# Nanobody substitutions against the cell division protein ZapA

The target is the cell division protein ZapA from a Bacteroidales bacterium.

Target sequence: MKQRITIRIAGKEFELDVDAASEEKIRAAVKRINQRIFEKSSGYPMVPRDEILSMILLEEEVRLVEFETLRDKEKEKLLQQLHTLDERLGEYLIGR

Starting nanobody, numbered sequentially along the chain: EVQLVESGGGLVQAGGSLRLSCVASGIDIEDSLLAWYRQPPGNERDWVATIHEDNIAYADSVKGRFTVSRDNAKNTLYLQMNSLEPEDTATYYCWDFWNEIWGQGTLVTVSS

Structure prediction before any mutation:
Amino acid sequence: MKQRITIRIAGKEFELDVDAASEEKIRAAVKRINQRIFEKSSGYPMVPRDEILSMILLEEEVRLVEFETLRDKEKEKLLQQLHTLDERLGEYLIGR
Amino acid sequence: EVQLVESGGGLVQAGGSLRLSCVASGIDIEDSLLAWYRQPPGNERDWVATIHEDNIAYADSVKGRFTVSRDNAKNTLYLQMNSLEPEDTATYYCWDFWNEIWGQGTLVTVSS
């Protein structure tokens, strides 16, 4: 079920149509974005707003790339373990 | 329209204390990312402190001497300045990060 919500990022309001199941995650993400803006602007207080936002966007994209890389490696490892288990079960059943 | 108005500046002796106010209109300071900056005579504007929700960050030069607070009912941001030094002499500005709006400033002069 879709719900229309209002969120605020960097002082600007946005209206979104979201799945009800996703609303809590979206609100948590908004809070984290605004927290990152606070941290970055405090660490680089002479840097303009648009550059602060660009730095945050870059950092989050790098984290996403790293997460996707790790996830792909773990999935590959799991698939190899499942193939090995399947072979061992087949050998056991034939040997019976 | 968003406006920020600073007040409370003046002449104070070294070692003294002063409290600055920044009254906001057109925004709700409770949810705003607000900051104090200062500009010493003939120099560039320097950062003093930033506040958002329950998080406050201070420049090293003022940490332990300056305290930021809010009164949400009055929509007012405060800067309590203790143990003032001549190096604290500056025009103090409040800043709204979301709207990129400066106040007009209030002058603080610390005499030795």
């Amino acid at each position: 079920m879709k719900q229309r919500i209002t969120i605020r990022i960097a002082g600007k309001e946005f209206e979104l149509d979201v799945d009800a199941a996703s609303e809590e995650k979206i609100r948590a993400a908004v809070k984290r974005i605004n927290q990152r803006i606070f941290e970055k602007s405090s660490g680089y207080p002479m840097v303009p707003r648009d550059e602060i936002l660009s730095m945050i966007l870059l950092e989050e994209e790098v984290r996403l790339v790293e997460f996707e890389t790790l996830r792909d490696k773990e999935k590959e490892k799991l698939l190899q373990q499942l193939h090995t288990l399947d072979e061992r079960l087949g050998e056991y059943l034939i040997g019976r | 329209e968003v406006q920020l108005v600073e007040s409370g500046g003046g002449l104070v002796q070294a070692g003294g204390s002063l409290r600055l106010s920044c009254v906001a209109s057109g925004i709700d300071i409770e949810d705003s990312l607000l900051a104090w900056y200062r500009q010493p005579p003939g120099n560039e504007r320097d950062w003093v402190a930033t506040i958002h929700e329950d998080n406050i960050a201070y420049a090293d030069s003022v940490k332990g001497r300056f305290t930021v607070s809010r009164d949400n009912a009055k929509n007012t941001l405060y800067l309590q300045m203790n143990s003032l030094e001549p190096e604290d002499t500056a025009t103090y500005y409040c800043w709204d990060f979301w709207n990129e709006i400066w106040g007009q400033g209030t002058l603080v002069t610390v005499s030795s």

All structures and outcomes here come from computational prediction, with no affinity measured.

## I51K

The predicted affinity conferred by I51K about equals that of the starting design, which remains the running best. Binder position 51, in CDR2, only grazes target F38, whether it holds isoleucine or lysine. With so little contact, the added charge probably has little bearing on the interface.

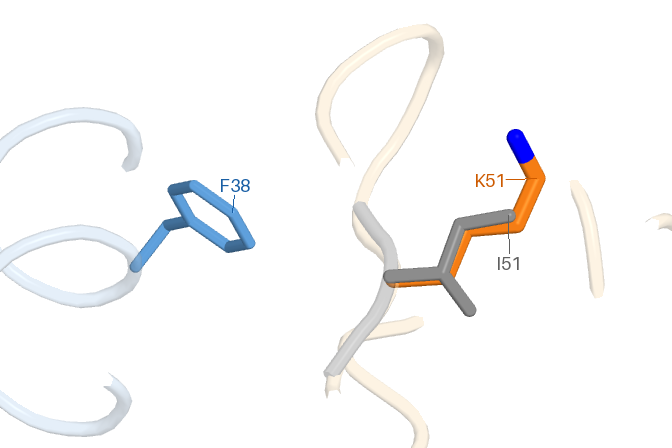
The I51K site, with the old side chain in gray, the new one in orange and target F38 in blue. The close-ups each come from a single predicted structure, whose polar contacts are dashed; the text goes by what most predictions agree on, which may be fewer bonds.

## H52F

Given H52F, the model expects improved binding, and this mutant becomes the running best. In CDR2, H52 rests against target F38, whereas F52 lies against both F38 and target N34. A less polar side chain may suit the aromatic face of F38 better than histidine does, although this comparison does not show that a ring is required.

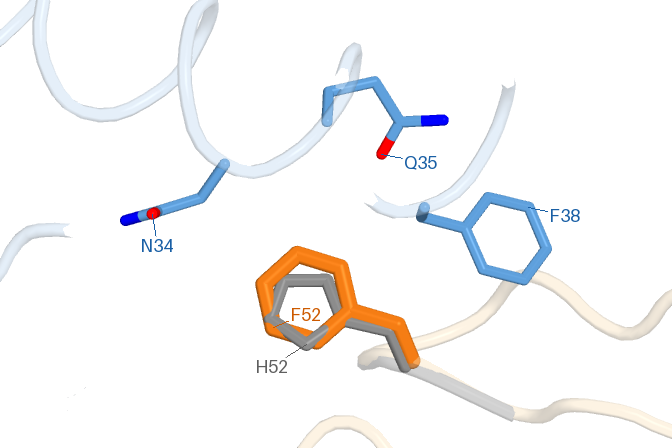
The H52F site with target N34, Q35 and F38.

## D31E

D31E is predicted to leave the strength of the interaction essentially alone. D31, in CDR1, has no stable contact with the target, while the longer glutamate forms a salt bridge with target R8. Exposed ion pairs compete with water, which may explain why this one brings no evident benefit. D31 is retained.

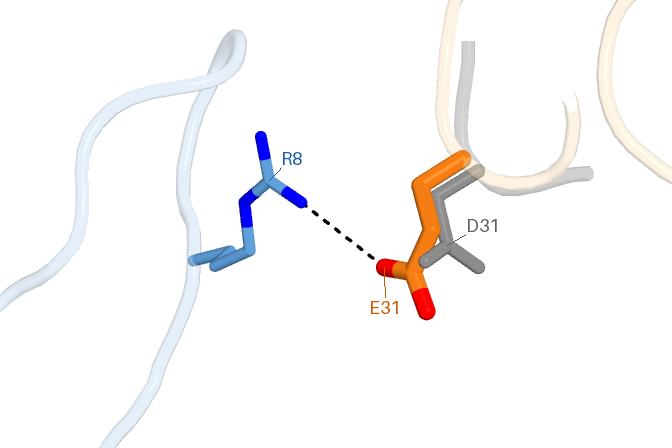
The D31E site with target R8.

## E100D

Introducing E100D produces a decline in predicted binding. E100, in CDR3, leans against target R49, but aspartate, one methylene shorter, makes no lasting contact. A new backbone hydrogen bond between binder F97 and R49 does not compensate. Since the charge is unchanged, the loss of reach is the likelier cause, and E100 stays.

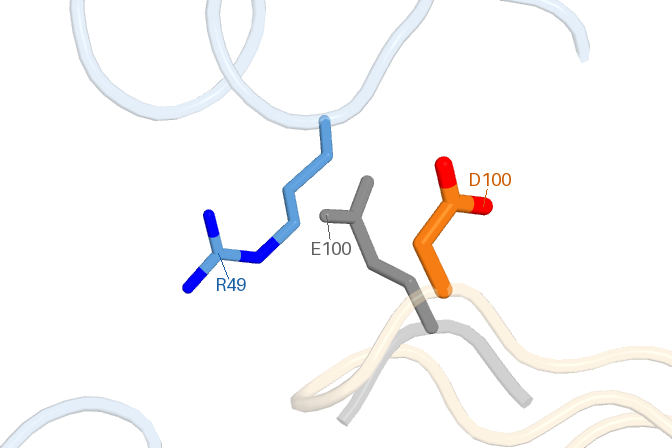
The E100D site with target R49.

## I56V

For I56V, the computed trend in binding is essentially flat. Both isoleucine and valine at this CDR2 position make only glancing contact with target F38, so the methyl group removed probably contributes little to the interface. The running best keeps I56.

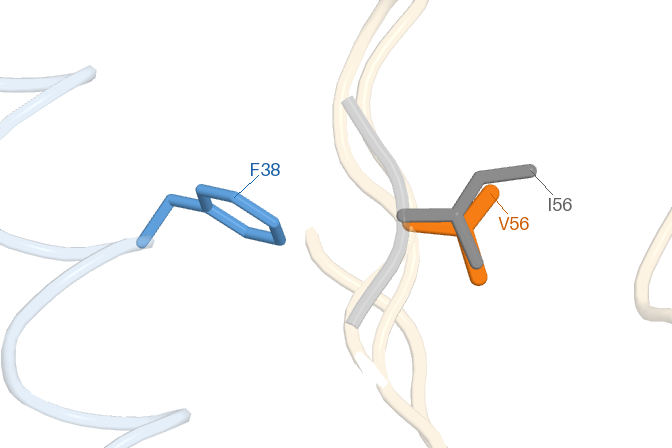
The I56V site with target F38.

## L33R

In the L33R mutant, the modelled association with the target is far weaker than in the running best. L33, in CDR1, sits against I37 and F38, a hydrophobic patch on a target helix. With arginine, the nanobody cannot be placed on the target with confidence, so its contacts cannot be interpreted. A long, charged side chain is plausibly hard to bury on this patch, and the substitution is discarded.

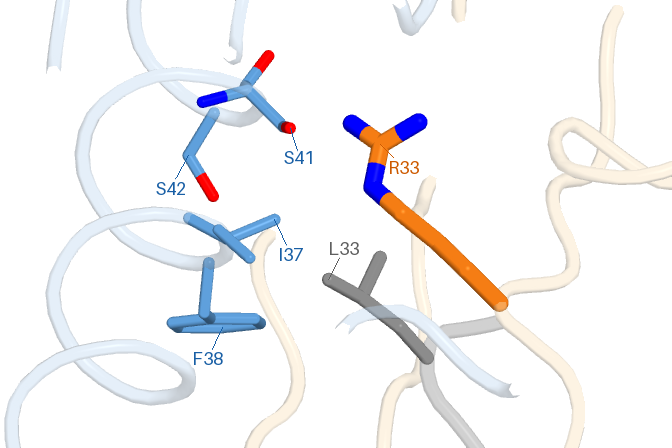
The L33R site with target I37, F38, S41 and S42.

## N55H

The predicted affinity conferred by N55H roughly matches that of the running best. N55, in CDR2, hydrogen bonds to target Q35 and rests on target F38. Histidine keeps the F38 contact but loses the hydrogen bond, suggesting that this bond is dispensable. N55 remains in place.

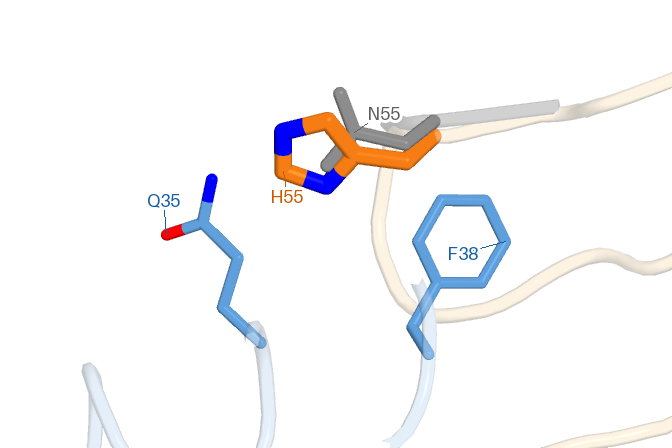
The N55H site with target Q35 and F38.

## L33A

Given L33A, the model expects greatly diminished binding. Alanine lacks the branched chain with which this CDR1 leucine covers target I37 and F38, and again no reliable binding orientation emerges. Because alanine adds neither charge nor bulk, the two mutants at position 33 together suggest that the hydrophobic contact of leucine is itself needed. L33 is kept.

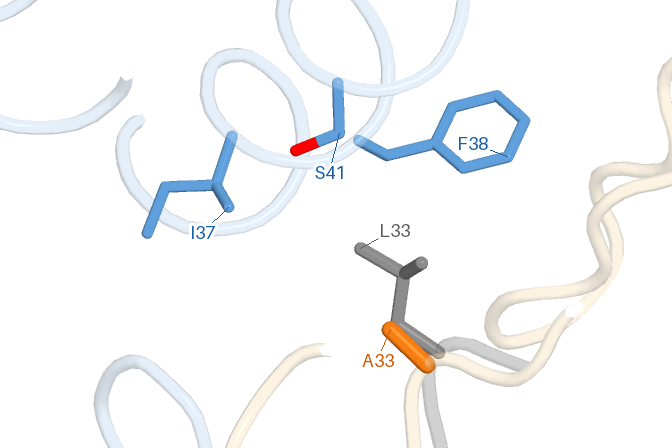
The L33A site with target I37, F38 and S41.

## F97H

F97H is predicted to weaken the interaction with the target severely. F97, in CDR3, nestles among target I37, S41, R49 and I52, while histidine retains only S41. Elsewhere, binder framework residue Y37 loses its hydrogen bond to the backbone of target P45, and binder W102 comes to lie against target M46. The smaller, more polar ring probably fills this largely nonpolar site poorly and lets the nanobody shift. F97 is retained.

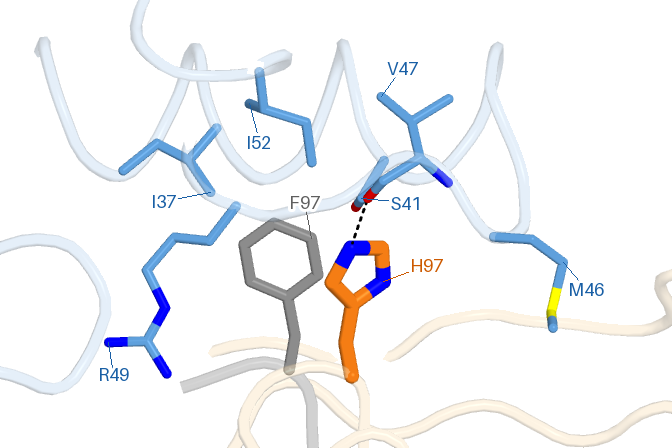
The F97H site with target I37, S41, M46, V47, R49 and I52.

## I51R

Introducing I51R produces no appreciable shift in predicted binding. Like isoleucine and lysine at this CDR2 position, arginine only brushes target F38. The tolerance of both large, basic residues supports the view that this side chain is peripheral to the interface. I51 stays.

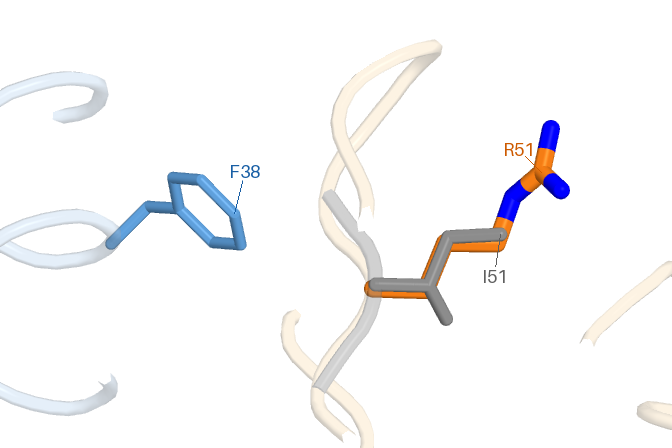
The I51R site with target F38.

## W98G

For W98G, computed binding holds about level. W98, in CDR3, lies against target A10, G11 and I37, and its backbone hydrogen bonds to target R49. Glycine gives up the packing but preserves the hydrogen bond. Meanwhile, binder D31 settles against target R8, forms a salt bridge with it and makes a backbone-to-backbone hydrogen bond with target G11. These gains may offset the missing ring, so the outcome need not mean that tryptophan contributes nothing. W98 is kept.

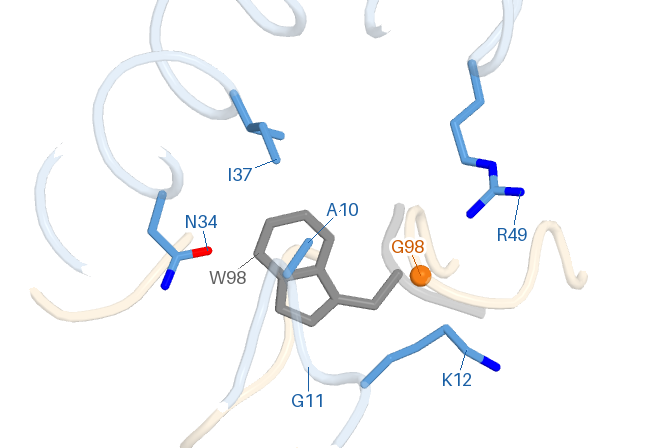
The W98G site with target A10, G11, K12, N34, I37 and R49.

## W98Y

In the W98Y mutant, the modelled association is about as strong as in the running best. Tyrosine keeps the contacts with target A10 and G11 and the backbone hydrogen bond to target R49, but no longer reaches target I37. Binder D31 gains contact with target R8. A smaller aromatic ring appears adequate in this arrangement of CDR3, but offers no reason to replace W98.

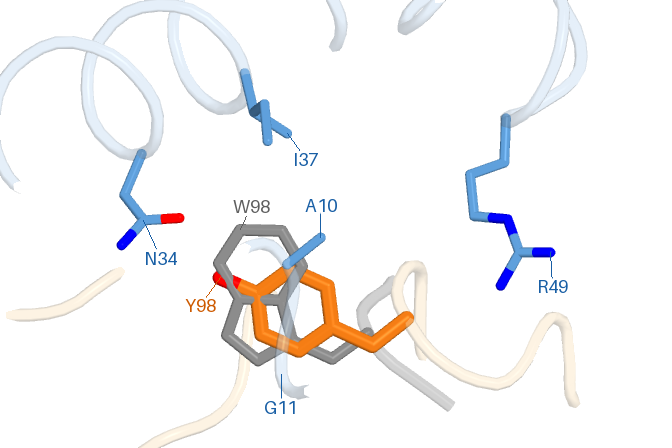
The W98Y site with target A10, G11, N34, I37 and R49.

## E100L

The predicted affinity conferred by E100L is on a par with that of the running best. Leucine lies against target R49 as glutamate does, presumably using the nonpolar portion of the arginine. Together with E100D, this suggests that contact with R49 matters more here than negative charge. E100 is retained.

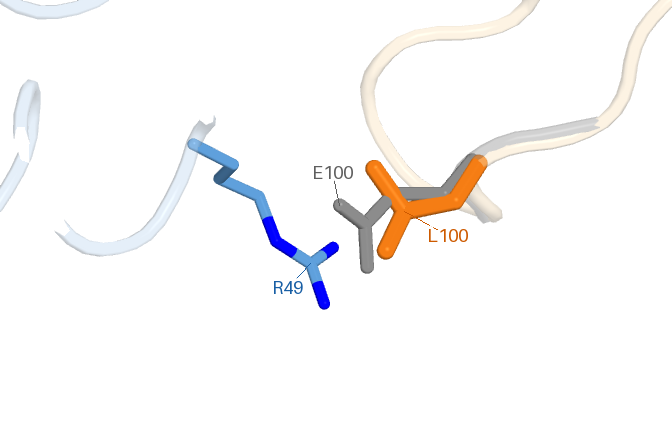
The E100L site with target R49.

## E100Y

Given E100Y, the model expects diminished binding. Tyrosine preserves the contact of glutamate with target R49, extends to target P48 and hydrogen bonds to the R49 backbone. Binder D31 also gains a salt bridge with target R8. These added contacts do not explain the decline. One possibility is that a bulky ring fits less comfortably than glutamate or leucine. The substitution is not carried forward.

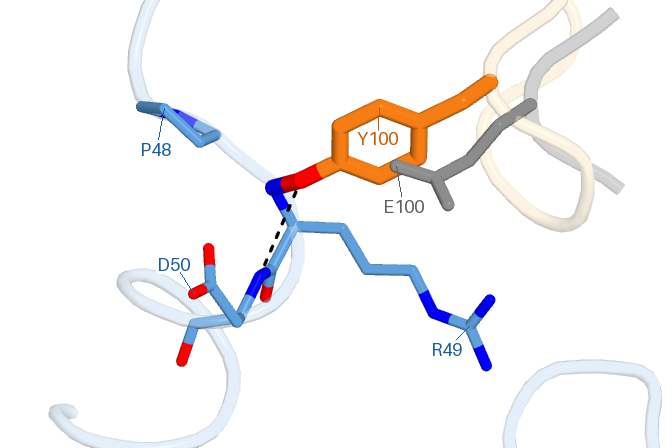
The E100Y site with target P48, R49 and D50.

## N99S

N99S is predicted to strengthen the interaction, and it joins H52F in the running best. Neither asparagine nor serine at this CDR3 position holds a stable contact with the target. Instead, binder D31 gains packing and a salt bridge with target R8, along with a backbone-to-backbone hydrogen bond to target G11, while binder W98 leaves target I37. The effect is probably indirect, perhaps through a change in loop conformation. The same D31 contacts appear in W98G without a net gain, so they may not be the whole explanation.

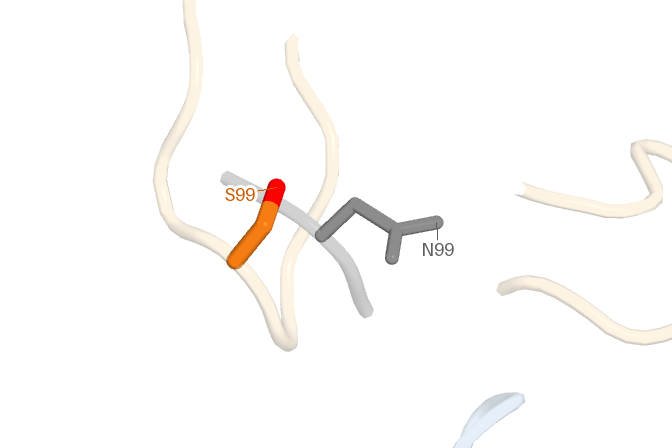
The N99S site, with no target residue near enough to be drawn.

## F52T

Introducing F52T produces an improvement in predicted binding, and the running best now carries T52 and S99. Before the substitution, F52 in CDR2 touches target A10, N34 and F38, whereas threonine touches only F38. The contacts alone do not account for the gain. Phenylalanine improves on histidine, and threonine on phenylalanine, but with N99S introduced in between. A compact side chain may therefore fit the adjusted interface more easily while still reaching F38.

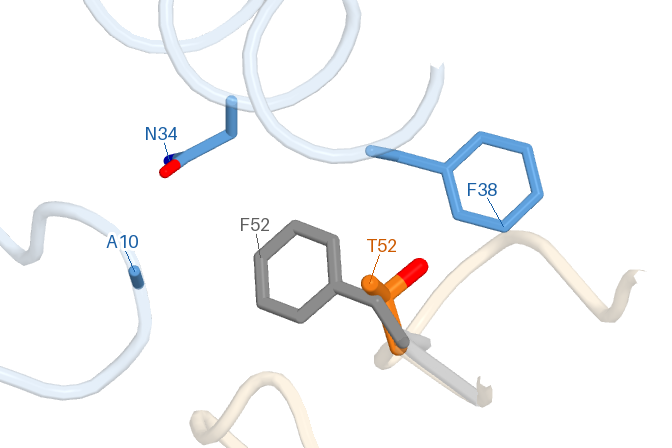
The F52T site with target A10, N34 and F38.

## D31Y

For D31Y, computed binding moves neither clearly up nor down. Tyrosine at this CDR1 position loses the salt bridge to target R8, but still lies against that residue and keeps the backbone-to-backbone hydrogen bond with target G11. As with D31E, the ion pair seems to make little net difference, although a ring against arginine could partly replace it. D31 stays.

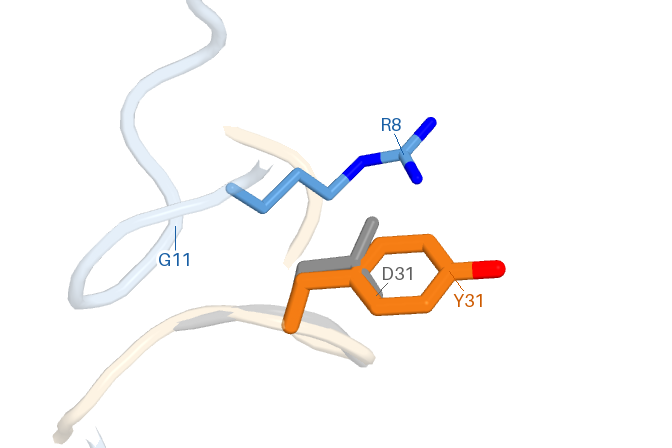
The D31Y site with target R8 and G11.

## W98L

In the W98L mutant, the modelled association is weaker than in the running best. W98 now lies against target K12, F14 and R49, a different set of neighbors from those it had earlier. Leucine keeps only the K12 packing and the backbone hydrogen bond to R49, and a new salt bridge between binder E100 and R49 does not make up the difference. Glycine and tyrosine are tolerated before N99S and F52T, so the broad ring may matter more in its new setting. W98 is retained.

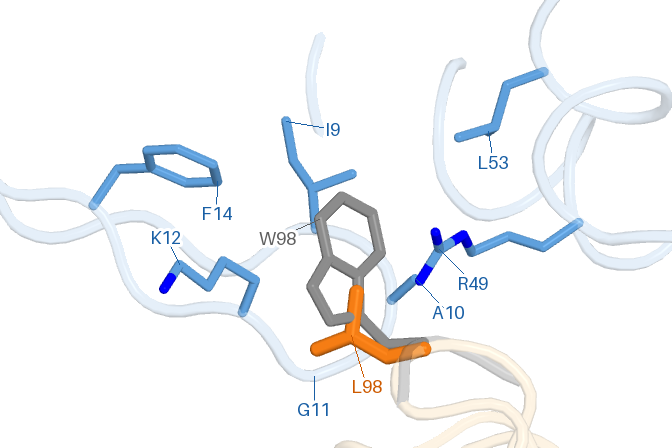
The W98L site with target I9, A10, G11, K12, F14, R49 and L53.

## The design with H52T+N99S

The best design overall differs from the starting nanobody by H52T+N99S, with threonine reached by way of phenylalanine. Its predicted binding is far better than that of the start, and its interface is modelled with confidence.

Final sequence: EVQLVESGGGLVQAGGSLRLSCVASGIDIEDSLLAWYRQPPGNERDWVATITEDNIAYADSVKGRFTVSRDNAKNTLYLQMNSLEPEDTATYYCWDFWSEIWGQGTLVTVSS

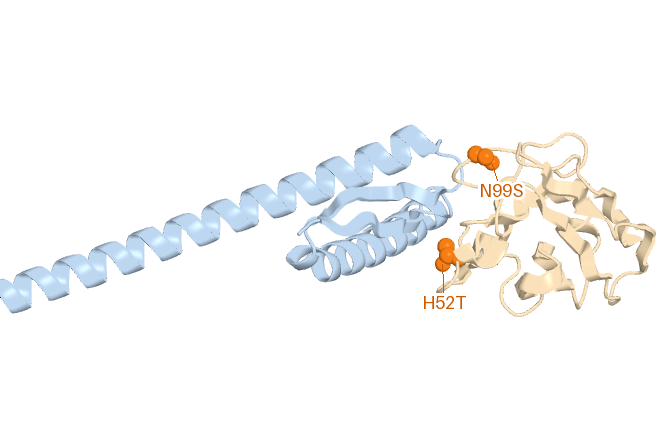
The whole final complex, with the target in pale blue, the binder in pale orange and the side chains that differ from the start as orange spheres.

## What the predictions favor against ZapA

The predictions favor a hydrophobic core built on binder L33 and F97. In the final design, L33 covers target I37, and F97 sits among target A10, I37, S41, R49, I52 and L53. Shortening or charging position 33, or placing a polar ring at 97, carries the largest predicted penalties.

Around this core, binder T50, T52, N55 and A57 gather on target F38, with compact threonine the preferred residue among those tried at 52. Binder framework residues Y37 and W47 cover target S42, P45 and M46, and Y37 hydrogen bonds to the P45 backbone, although neither position is tested by substitution.

In CDR3, the final arrangement favors tryptophan over leucine at 98, against target K12, F14 and R49, and serine over asparagine at 99, despite its lack of direct contact. Position 100 suits a medium-length side chain that reaches target R49, such as glutamate or leucine, while short aspartate and bulky tyrosine are best avoided.

Binder positions 31, 51, 55 and 56 tolerate the substitutions tried without predicted benefit. Extra salt bridges and hydrogen bonds do not reliably improve predicted binding, which appears to depend more on preserving the nonpolar core and on the fit of the loops around it.